Tuning an antibody against a DUF2508 family protein

The starting design is an antibody Fv that sits against the helices of a DUF2508 family protein. Its heavy-chain loops make most of the contacts, while the light chain also reaches the target's two ends. Every structure and binding outcome here comes from computation, not experiment.

Target: MKELKETIADMTSTDYRRRMAAEYNQLKIRVEKLENMLDDLDAGTLPFTPRCPRSLLYCQYRAMLKYLNALELRAAVEGIML

Starting design: VH: EVQLQESGTELVKPGASVKISCKASGYNFTFYFNHWVKQRPEQGLEWIGYIATEIDIIKYNEKFKVKATLTADQSSSTAYMQLNSLTSEDSAVYFCKRSRSPFSPIQYWGQGTTLTVSS VL: DIELTQSPSSLSASLGGKVTITCKASQDISDYLGWYQHKPGKGPRLLIHYADKLVPGIPSRFRGSGSGRDYSFSISNLEGGDIATYYCLQFYKGFTFGGGTKLEIK

Structure prediction before any mutation:
């Protein structure tokens, strides 16, 4: 699995295709981390109690999924490999 | 405790359409991606697409974009797949299944619906 | 689209033996690969997720490994109940199954 630090170099590339791919990969990693946290919360295995309500965290998760899908659609239209 | 119940086996004529249903119980349908998979003995498994109605996402395998139409009814926790212009190549077992996200491995499966297209 | 090349297409092995199945992706899929067991009359069962993570309840004689484009799956101490077709699945971008490997035990 990719780590957030691996996306840093391309985030500041002069090539916008690299920047979009970096944006996509960063978002994907963040979605997966939030998903894992929500799964642990639901299973009762999370080692801490979030201060945000579950409903708010899930709202963020759904928004991030929609954003990720939009990046995939844009990449397909522009011929960018993600 | 999670269960996916598909509609029964279908025998149909070439050129017709069929709508296969998949009812979920034991979880909130709107929180999951509902997938469809085609199985033929010599061709193995093929992913058709998924629908996630809560976030207005439908995604198709390009091979099935014209053949299949995915819909869902949140009130009944039921996902549907319509297959159009049926030919013998559409004869297969069709599985519905769910995943937590587009990145999760697919874990829960329905029993499968056998579709036979013949005159 | 991401292609998966699964090898071999069939295997024959003895009880108590070990088999290895490989899956090669057309691009780096960053461990977004699962391994499924499929028996006739049943839906596929997930054995391994994220390349090497054993699903709870699955015996440890099932193992996955690999990274990047190259992945392997093995079954040790083969039992009669392991007769099935095995598939890799990539879920990095869309979903693609490998061609499958039929396992027979003699």
């Amino acid at each position: 699995m990719k780590e957030l630090k691996e996306t840093i170099a391309d985030m500041t590339s002069t090539d916008y295709r690299r920047r979009m791919a970096a944006e996509y990969n960063q978002l994907k990693i963040r979605v997966e981390k939030l998903e894992n946290m929500l799964d642990d919360l639901d299973a009762g295995t999370l080692p801490f109690t979030p201060r945000c309500p579950r409903s708010l965290l899930y709202c963020q998760y759904r928004a991030m999924l929609k954003y990720l899908n939009a990046l995939e659609l844009r990449a397909a239209v522009e011929g960018i490999m993600l | 405790e999670v269960q996916l119940q598909e509609s029964g086996t279908e025998l149909v004529k070439p050129g017709a359409s069929v709508k296969i249903s998949c009812k979920a119980s034991g979880y909130n349908f709107t929180f999951y991606f509902n997938h469809w998979v085609k199985q033929r003995p010599e061709q193995g498994l093929e992913w058709i697409g998924y629908i996630a109605t809560e976030i207005d996402i439908i995604k198709y395998n390009e091979k099935f974009k014209v053949k299949a139409t995915l819909t869902a009814d949140q009130s009944s926790s039921t996902a549907y797949m319509q297959l159009n212009s049926l030919t013998s190549e559409d004869s297969a077992v069709y599985f519905c299944k769910r995943s937590r996200s587009p990145f999760s491995p697919i874990q829960y499966w329905g029993q499968g619906t056998t579709l036979t297209v013949s005159s | 689209d991401i292609e998966l090349t699964q090898s071999p297409s069939s295997l024959s092995a003895s009880l108590g033996g070990k088999v290895t199945i490989t899956c090669k992706a057309s691009q780096d899929i960053s461990d977004y690969l699962g391994w499924y067991q499929h028996k006739p009359g049943k839906g596929p069962r997930l054995l391994i997720h994220y390349a090497d993570k054993l699903v709870p309840g699955i015996p440890s004689r099932f193992r996955g490994s690999g990274s990047g484009r190259d992945y392997s799956f093995s079954i040790s101490n083969l039992e009669g109940g392991d007769i099935a077709t095995y598939y890799c699945l990539q879920f990095y971008k869309g979903f693609t199954f490998g061609g499958g490997t039929k396992l027979e035990i003699k």

Residues are numbered sequentially along each chain, not by an antibody scheme. In CDR-H3, heavy-chain F103 lies against target K28, V31, E32 and L68, and heavy-chain R100 pairs with target D39. In CDR-H2, heavy-chain E54 and K59 form salt bridges with target R62 and E72. This design is the first baseline, meaning the best so far, and each trial mutates the current baseline.

Trial 1 combines heavy-chain F33L and F103N with light-chain Y32H, and our model estimates that binding falls sharply. Heavy-chain F33 covers target L65, and light-chain Y32 meets target M1, K28 and E32. Shrinking both along with F103 plausibly removes too much surface, but the variant has no reliable placement to inspect.

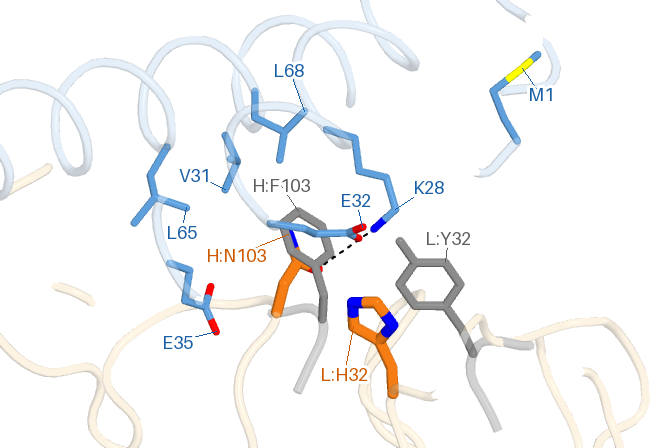
Heavy-chain F103N and light-chain Y32H near target M1, K28, E32 and L68, with old side chains gray, new ones orange and target residues blue. Here and below, any dashes link polar atoms that lie close in one sampled model; the discussion ignores those that don't recur across predictions.

Given heavy-chain F31N and R100V, trial 2 is expected to fall short of the baseline. Both original side chains contact target Y58, and valine cannot keep the arginine's salt bridge. The modelled complex is uncertain, and either mutation could be responsible.

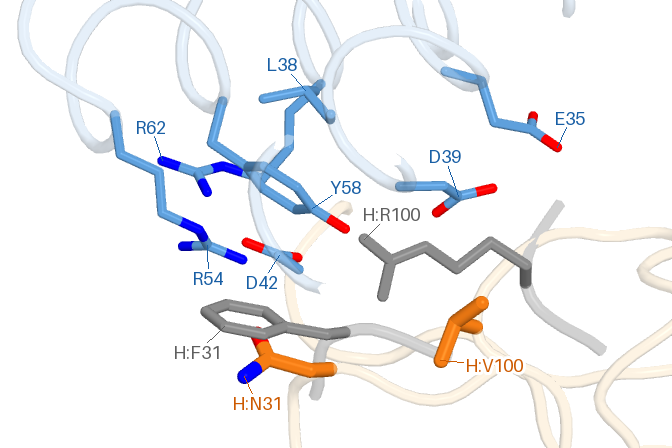
Heavy-chain R100V and F31N, laid onto the earlier pose, near target E35, D39 and Y58.

With light-chain Y32L alone, trial 3 is predicted to underperform the baseline. No dependable pose emerges, but leucine lacks both the tyrosine's broad ring and a hydroxyl to bond with target E32, so either may matter.

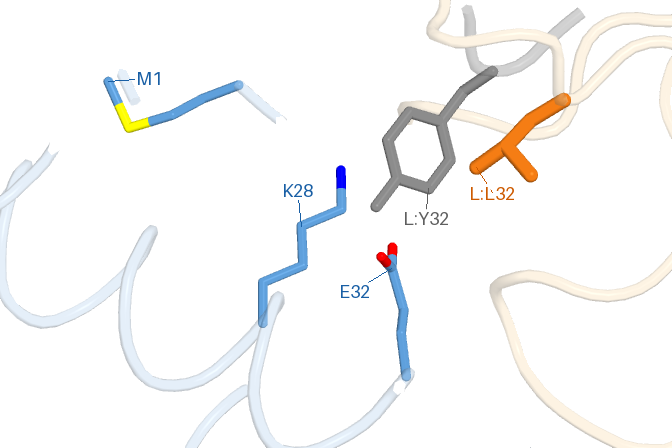
Light-chain Y32L near target M1, K28 and E32.

Next to the baseline, trial 4's variant with heavy-chain K59V, S101D and F103Y binds far worse in the model. Its position on the target is unresolved. Valine gives up the bridge to target E72, and aspartate may repel target E35, with which the serine forms a hydrogen bond.

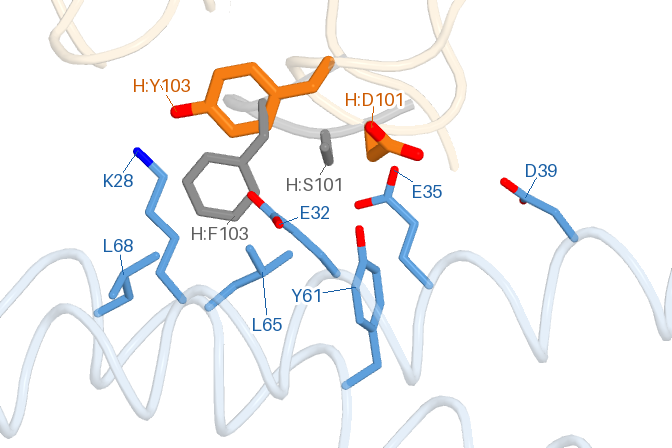
Heavy-chain F103Y and S101D, laid onto the earlier pose, near target K28, E35 and L68.

When trial 5 introduces heavy-chain E54D, predicted binding improves, and this becomes the baseline. The shorter acid keeps its bridge to target R62. Heavy-chain F31 gains a backbone hydrogen bond to that arginine, and heavy-chain D56 pairs with target K66, though the bridge to target E72 goes. Aspartate may let the neighboring loops settle more snugly.

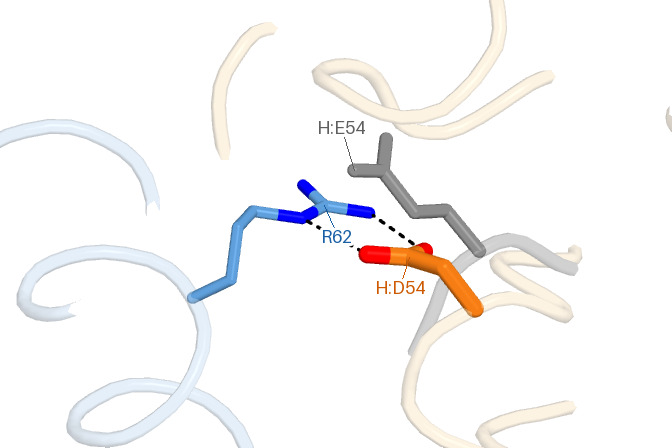
Heavy-chain E54D beside target R62.

Trial 6 makes heavy-chain D54Y, S101H and S104H, which our model estimates to weaken binding greatly. Tyrosine cannot form the salt bridge to target R62, and two histidines may crowd target E35 where small serines fit. Without a trustworthy pose, these remain guesses.

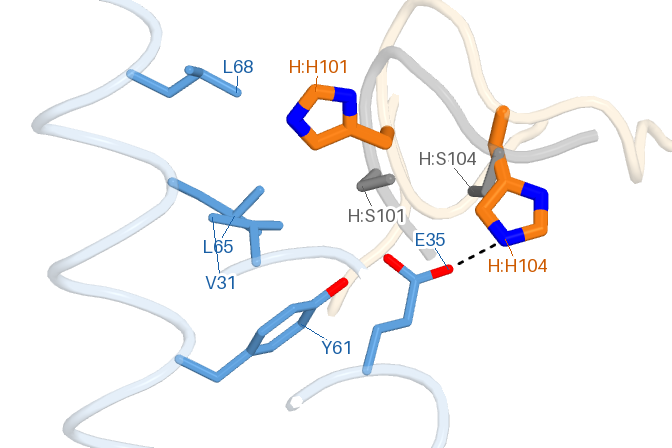
Heavy-chain S101H and S104H near target E35, Y61 and L65.

Given heavy-chain Y32F and D54S, trial 7 is expected to trail the baseline. Phenylalanine loses the tyrosine's light touch on target R62, and serine only grazes that arginine. The backbone bonds to it and the bridge to target K66 vanish too, suggesting that the acid helps organize this patch.

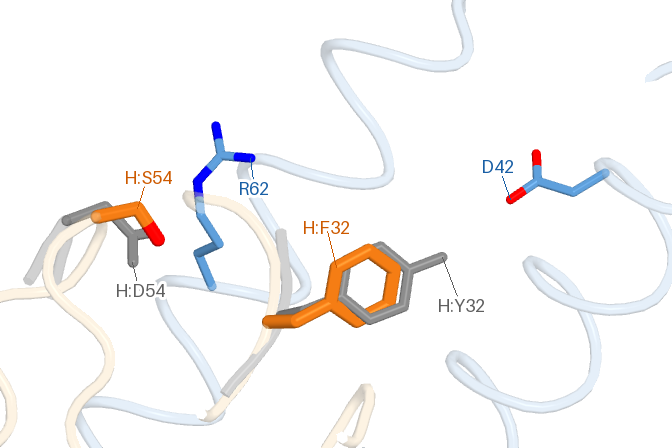
Heavy-chain Y32F and D54S with target D42 and R62.

As long as it carries heavy-chain R100L and P105R, the trial 8 binder is predicted to underperform the baseline. Leucine rests against target Y58 and Y61 but gives up the arginine's hydrogen bonds and its bridges to target D39 and D42. The new R105 reaches target D39 and D40, apparently without making up the difference.

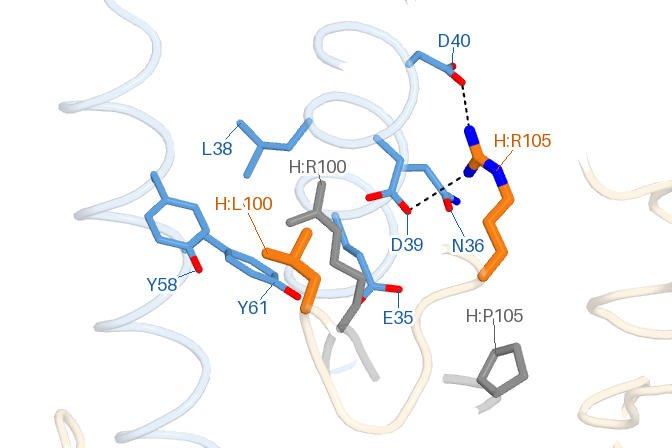
Heavy-chain R100L and P105R near target D39, D40, Y58 and Y61.

Compared with the baseline, trial 9's heavy-chain F33I variant is modelled to bind far worse. Isoleucine leaves target L65 and only brushes target R62, while heavy-chain R100 loses some of its hold on target E35 and Y58. Since this mutation stands alone, it suggests that the position needs an aromatic ring's shape and reach, beyond simple hydrophobicity.

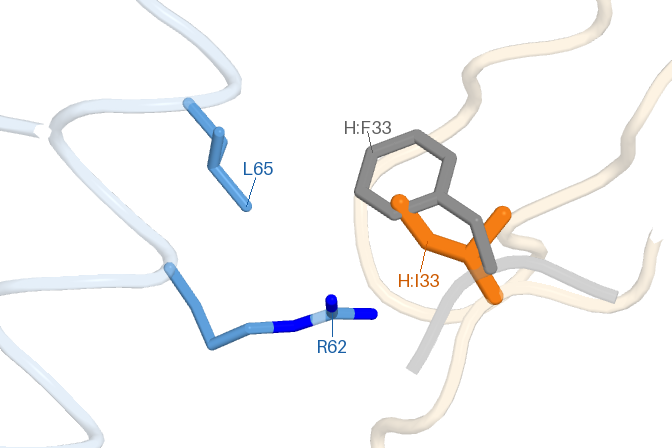
Heavy-chain F33I near target R62 and L65.

When heavy-chain I55N and R100E enter in trial 10, predicted binding declines steeply. The model cannot place this variant with confidence. Asparagine replaces a nonpolar contact with target R62 and K66, and glutamate probably faces repulsion from target E35, D39 and D42.

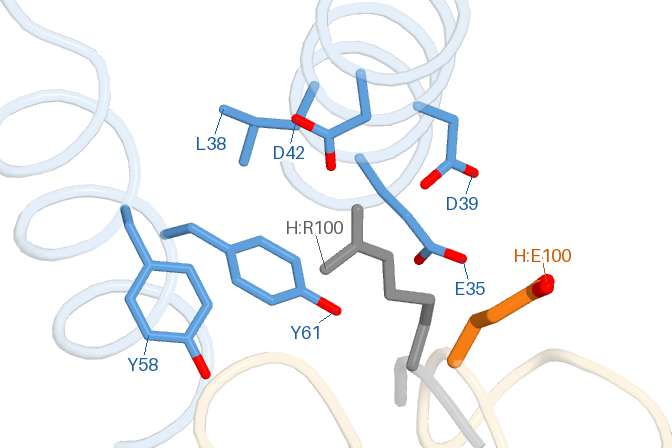
Heavy-chain R100E near target E35, D39 and D42.

For trial 11, with heavy-chain F31W and F103E plus light-chain K93S, our model estimates weaker binding. Tryptophan keeps target Y58 and adds R54. Glutamate bridges to target K28 but abandons L68 and sits near the like charges of E32 and E72, a likely cost. Serine loses the hydrogen bond to target L82's backbone.

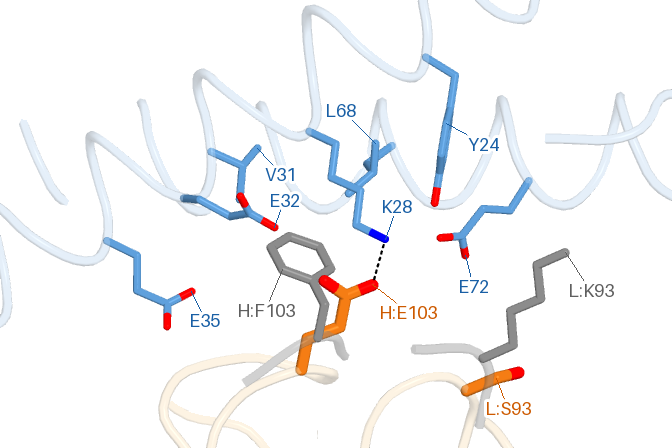
Heavy-chain F103E and light-chain K93S near target Y24, K28, E32 and E72.

Given heavy-chain D54E and S104T with light-chain Y50D, trial 12 is expected to fall below the baseline. Threonine bonds to target E35, and the new aspartate trades contact with target M1 for a bridge to K2. Glutamate still pairs with target R62, but the backbone bonds to that arginine disappear, consistent with trial 5's preference for the shorter acid.

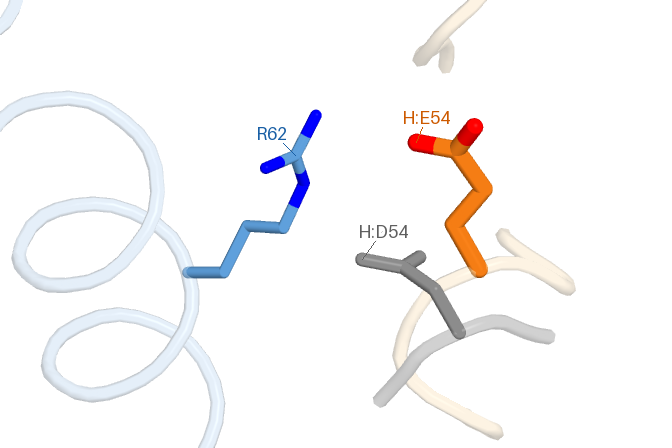
Heavy-chain D54E beside target R62.

With heavy-chain R100L, P102L and F103Y together, trial 13 is predicted to outbind the baseline, and replaces it. The binder shifts on the target. L100 keeps contact with target Y58 without the arginine's salt bridges, L102 makes a backbone hydrogen bond to target Y61, and Y103 moves from target K28 and L68 to E35. Removing proline frees a backbone NH and may let the loop reshape. R100L and F103Y each appeared in a losing combination, so context seems to matter, and no single mutation can take the credit.

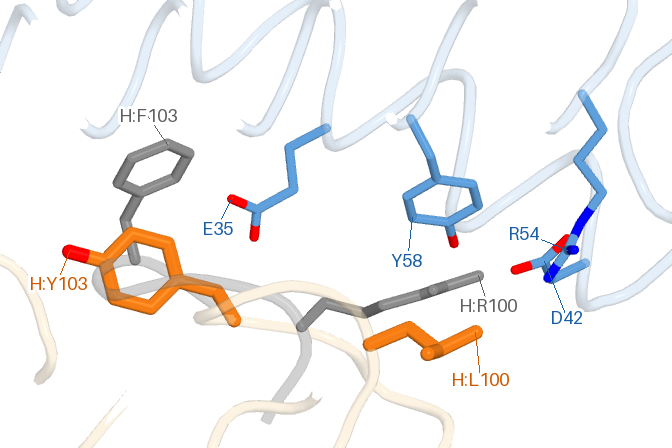
Heavy-chain R100L and F103Y near target E35, R54 and Y58, with the old binder laid onto the new pose.

Next to that baseline, trial 14's variant with heavy-chain N34D and I106N plus light-chain K93I binds better in the model, and all three carry forward. The pose moves again. Isoleucine nestles against target Y24 and L82, a nonpolar patch where lysine only skimmed L82, and heavy-chain F31 gains target Y61 and L65. N106 gives up target D42 and A43 and just reaches D39, while position 34 has no lasting contact before or after, so contacts do not explain what those two contribute.

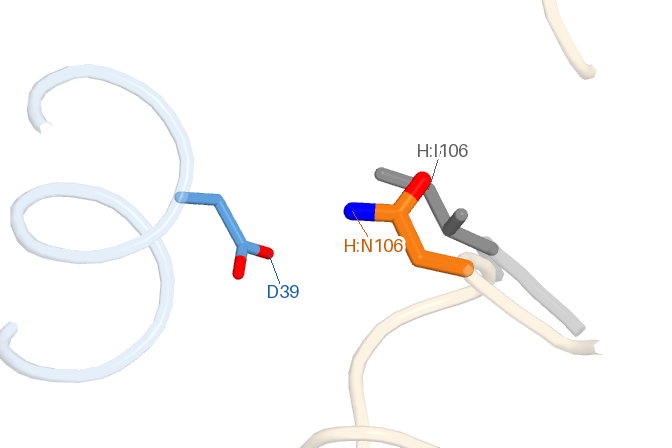
Heavy-chain I106N near target D39, with the old binder laid onto the new pose.

When trial 15 adds heavy-chain Y103D with light-chain Y50W and I93F, predicted binding declines. Aspartate loses the tyrosine's hold on target K28 and V31 and hardly engages E35. As the binder shifts, tryptophan trades target M1 for E35, N36 and D39, and phenylalanine leaves target Y24 and L82 for E72. The new contacts seem a poor exchange for the old.

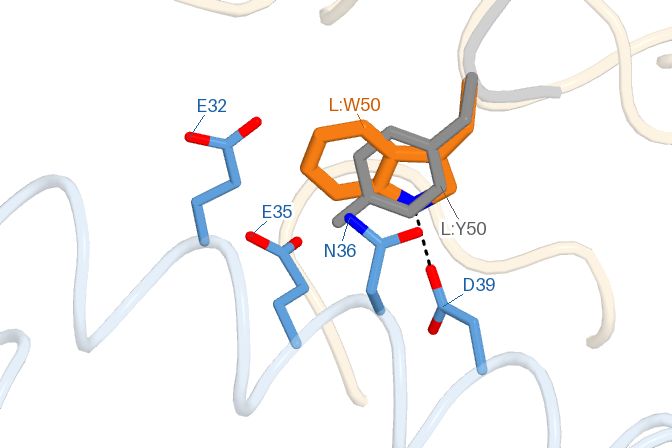
Light-chain Y50W near target E32, E35, N36 and D39, with the old binder laid onto the new pose.

Trial 16 makes heavy-chain F33Y and S101G, and our model estimates a gain in binding, so both join the baseline. Tyrosine preserves the ring against target L65. Glycine loosens contact with target E35 and Y61, while heavy-chain Y103 turns toward target E32 and heavy-chain S104 settles against E35. Glycine may give the loop room to adjust, though the two mutations are not tested separately.

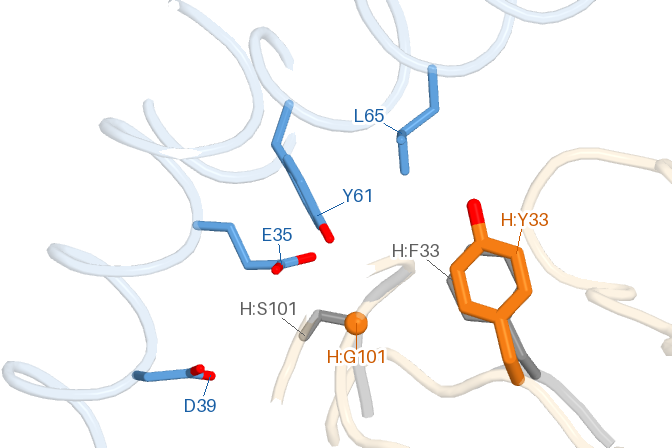
Heavy-chain S101G and F33Y near target E35, Y61 and L65.

Given heavy-chain T30R with light-chain Y32L and I93H, trial 17 is expected to fall far short of the baseline. No credible pose results. Arginine may repel target R54, the threonine's hydrogen-bond partner, while the light-chain mutations replace the ring against target K28 and the nonpolar contact with target Y24 and L82.

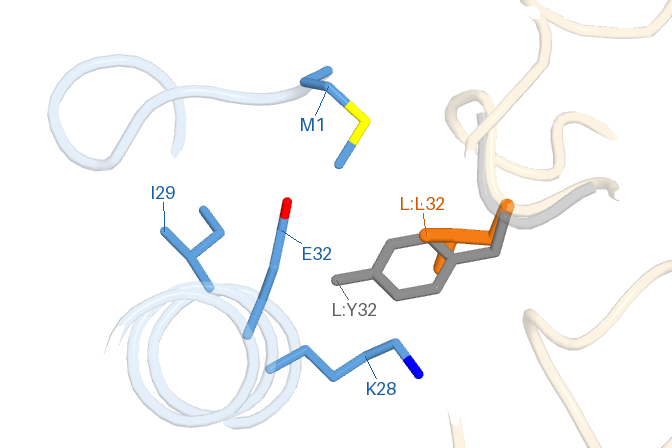
Light-chain Y32L, laid onto the earlier pose, near target M1, K28 and E32.

The best design overall comes from trial 16. It is predicted to bind far better than the start, with a confidently modelled interface. It carries heavy-chain F33Y, N34D, E54D, R100L, S101G, P102L, F103Y and I106N, plus light-chain K93I.

Final design: VH: EVQLQESGTELVKPGASVKISCKASGYNFTFYYDHWVKQRPEQGLEWIGYIATDIDIIKYNEKFKVKATLTADQSSSTAYMQLNSLTSEDSAVYFCKRSLGLYSPNQYWGQGTTLTVSS VL: DIELTQSPSSLSASLGGKVTITCKASQDISDYLGWYQHKPGKGPRLLIHYADKLVPGIPSRFRGSGSGRDYSFSISNLEGGDIATYYCLQFYIGFTFGGGTKLEIK

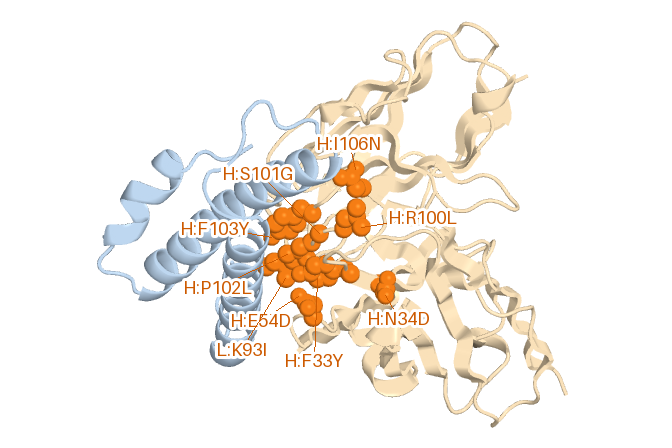
The whole final complex, with the target pale blue, the binder pale orange and side chains that differ from the start shown as orange spheres.

Along the target's Y58 to K66 stretch, the predictions favor aromatic rings at heavy-chain 31 and 33, a nonpolar residue at heavy-chain 55, and a short acid at heavy-chain 54 to meet target R62. Around target E35, they favor a CDR-H3 that binds through its backbone, with small residues at 101 and 104, leucine at 102 and tyrosine at 103, a pattern supported only in combination. On the light chain, they favor tyrosine at 32 against target K28 and isoleucine at 93 against target Y24 and L82.

The clearest things to avoid, each predicted to weaken binding by itself, are replacing the ring at heavy-chain 33 or light-chain 32 with a branched aliphatic side chain. Acids at heavy-chain 100, 101 or 103, near the target's own acidic residues, appear only in losing combinations. Extra salt bridges do not guarantee a gain: the predictions favor a close fit of rings and backbone, with charge where it suits that fit.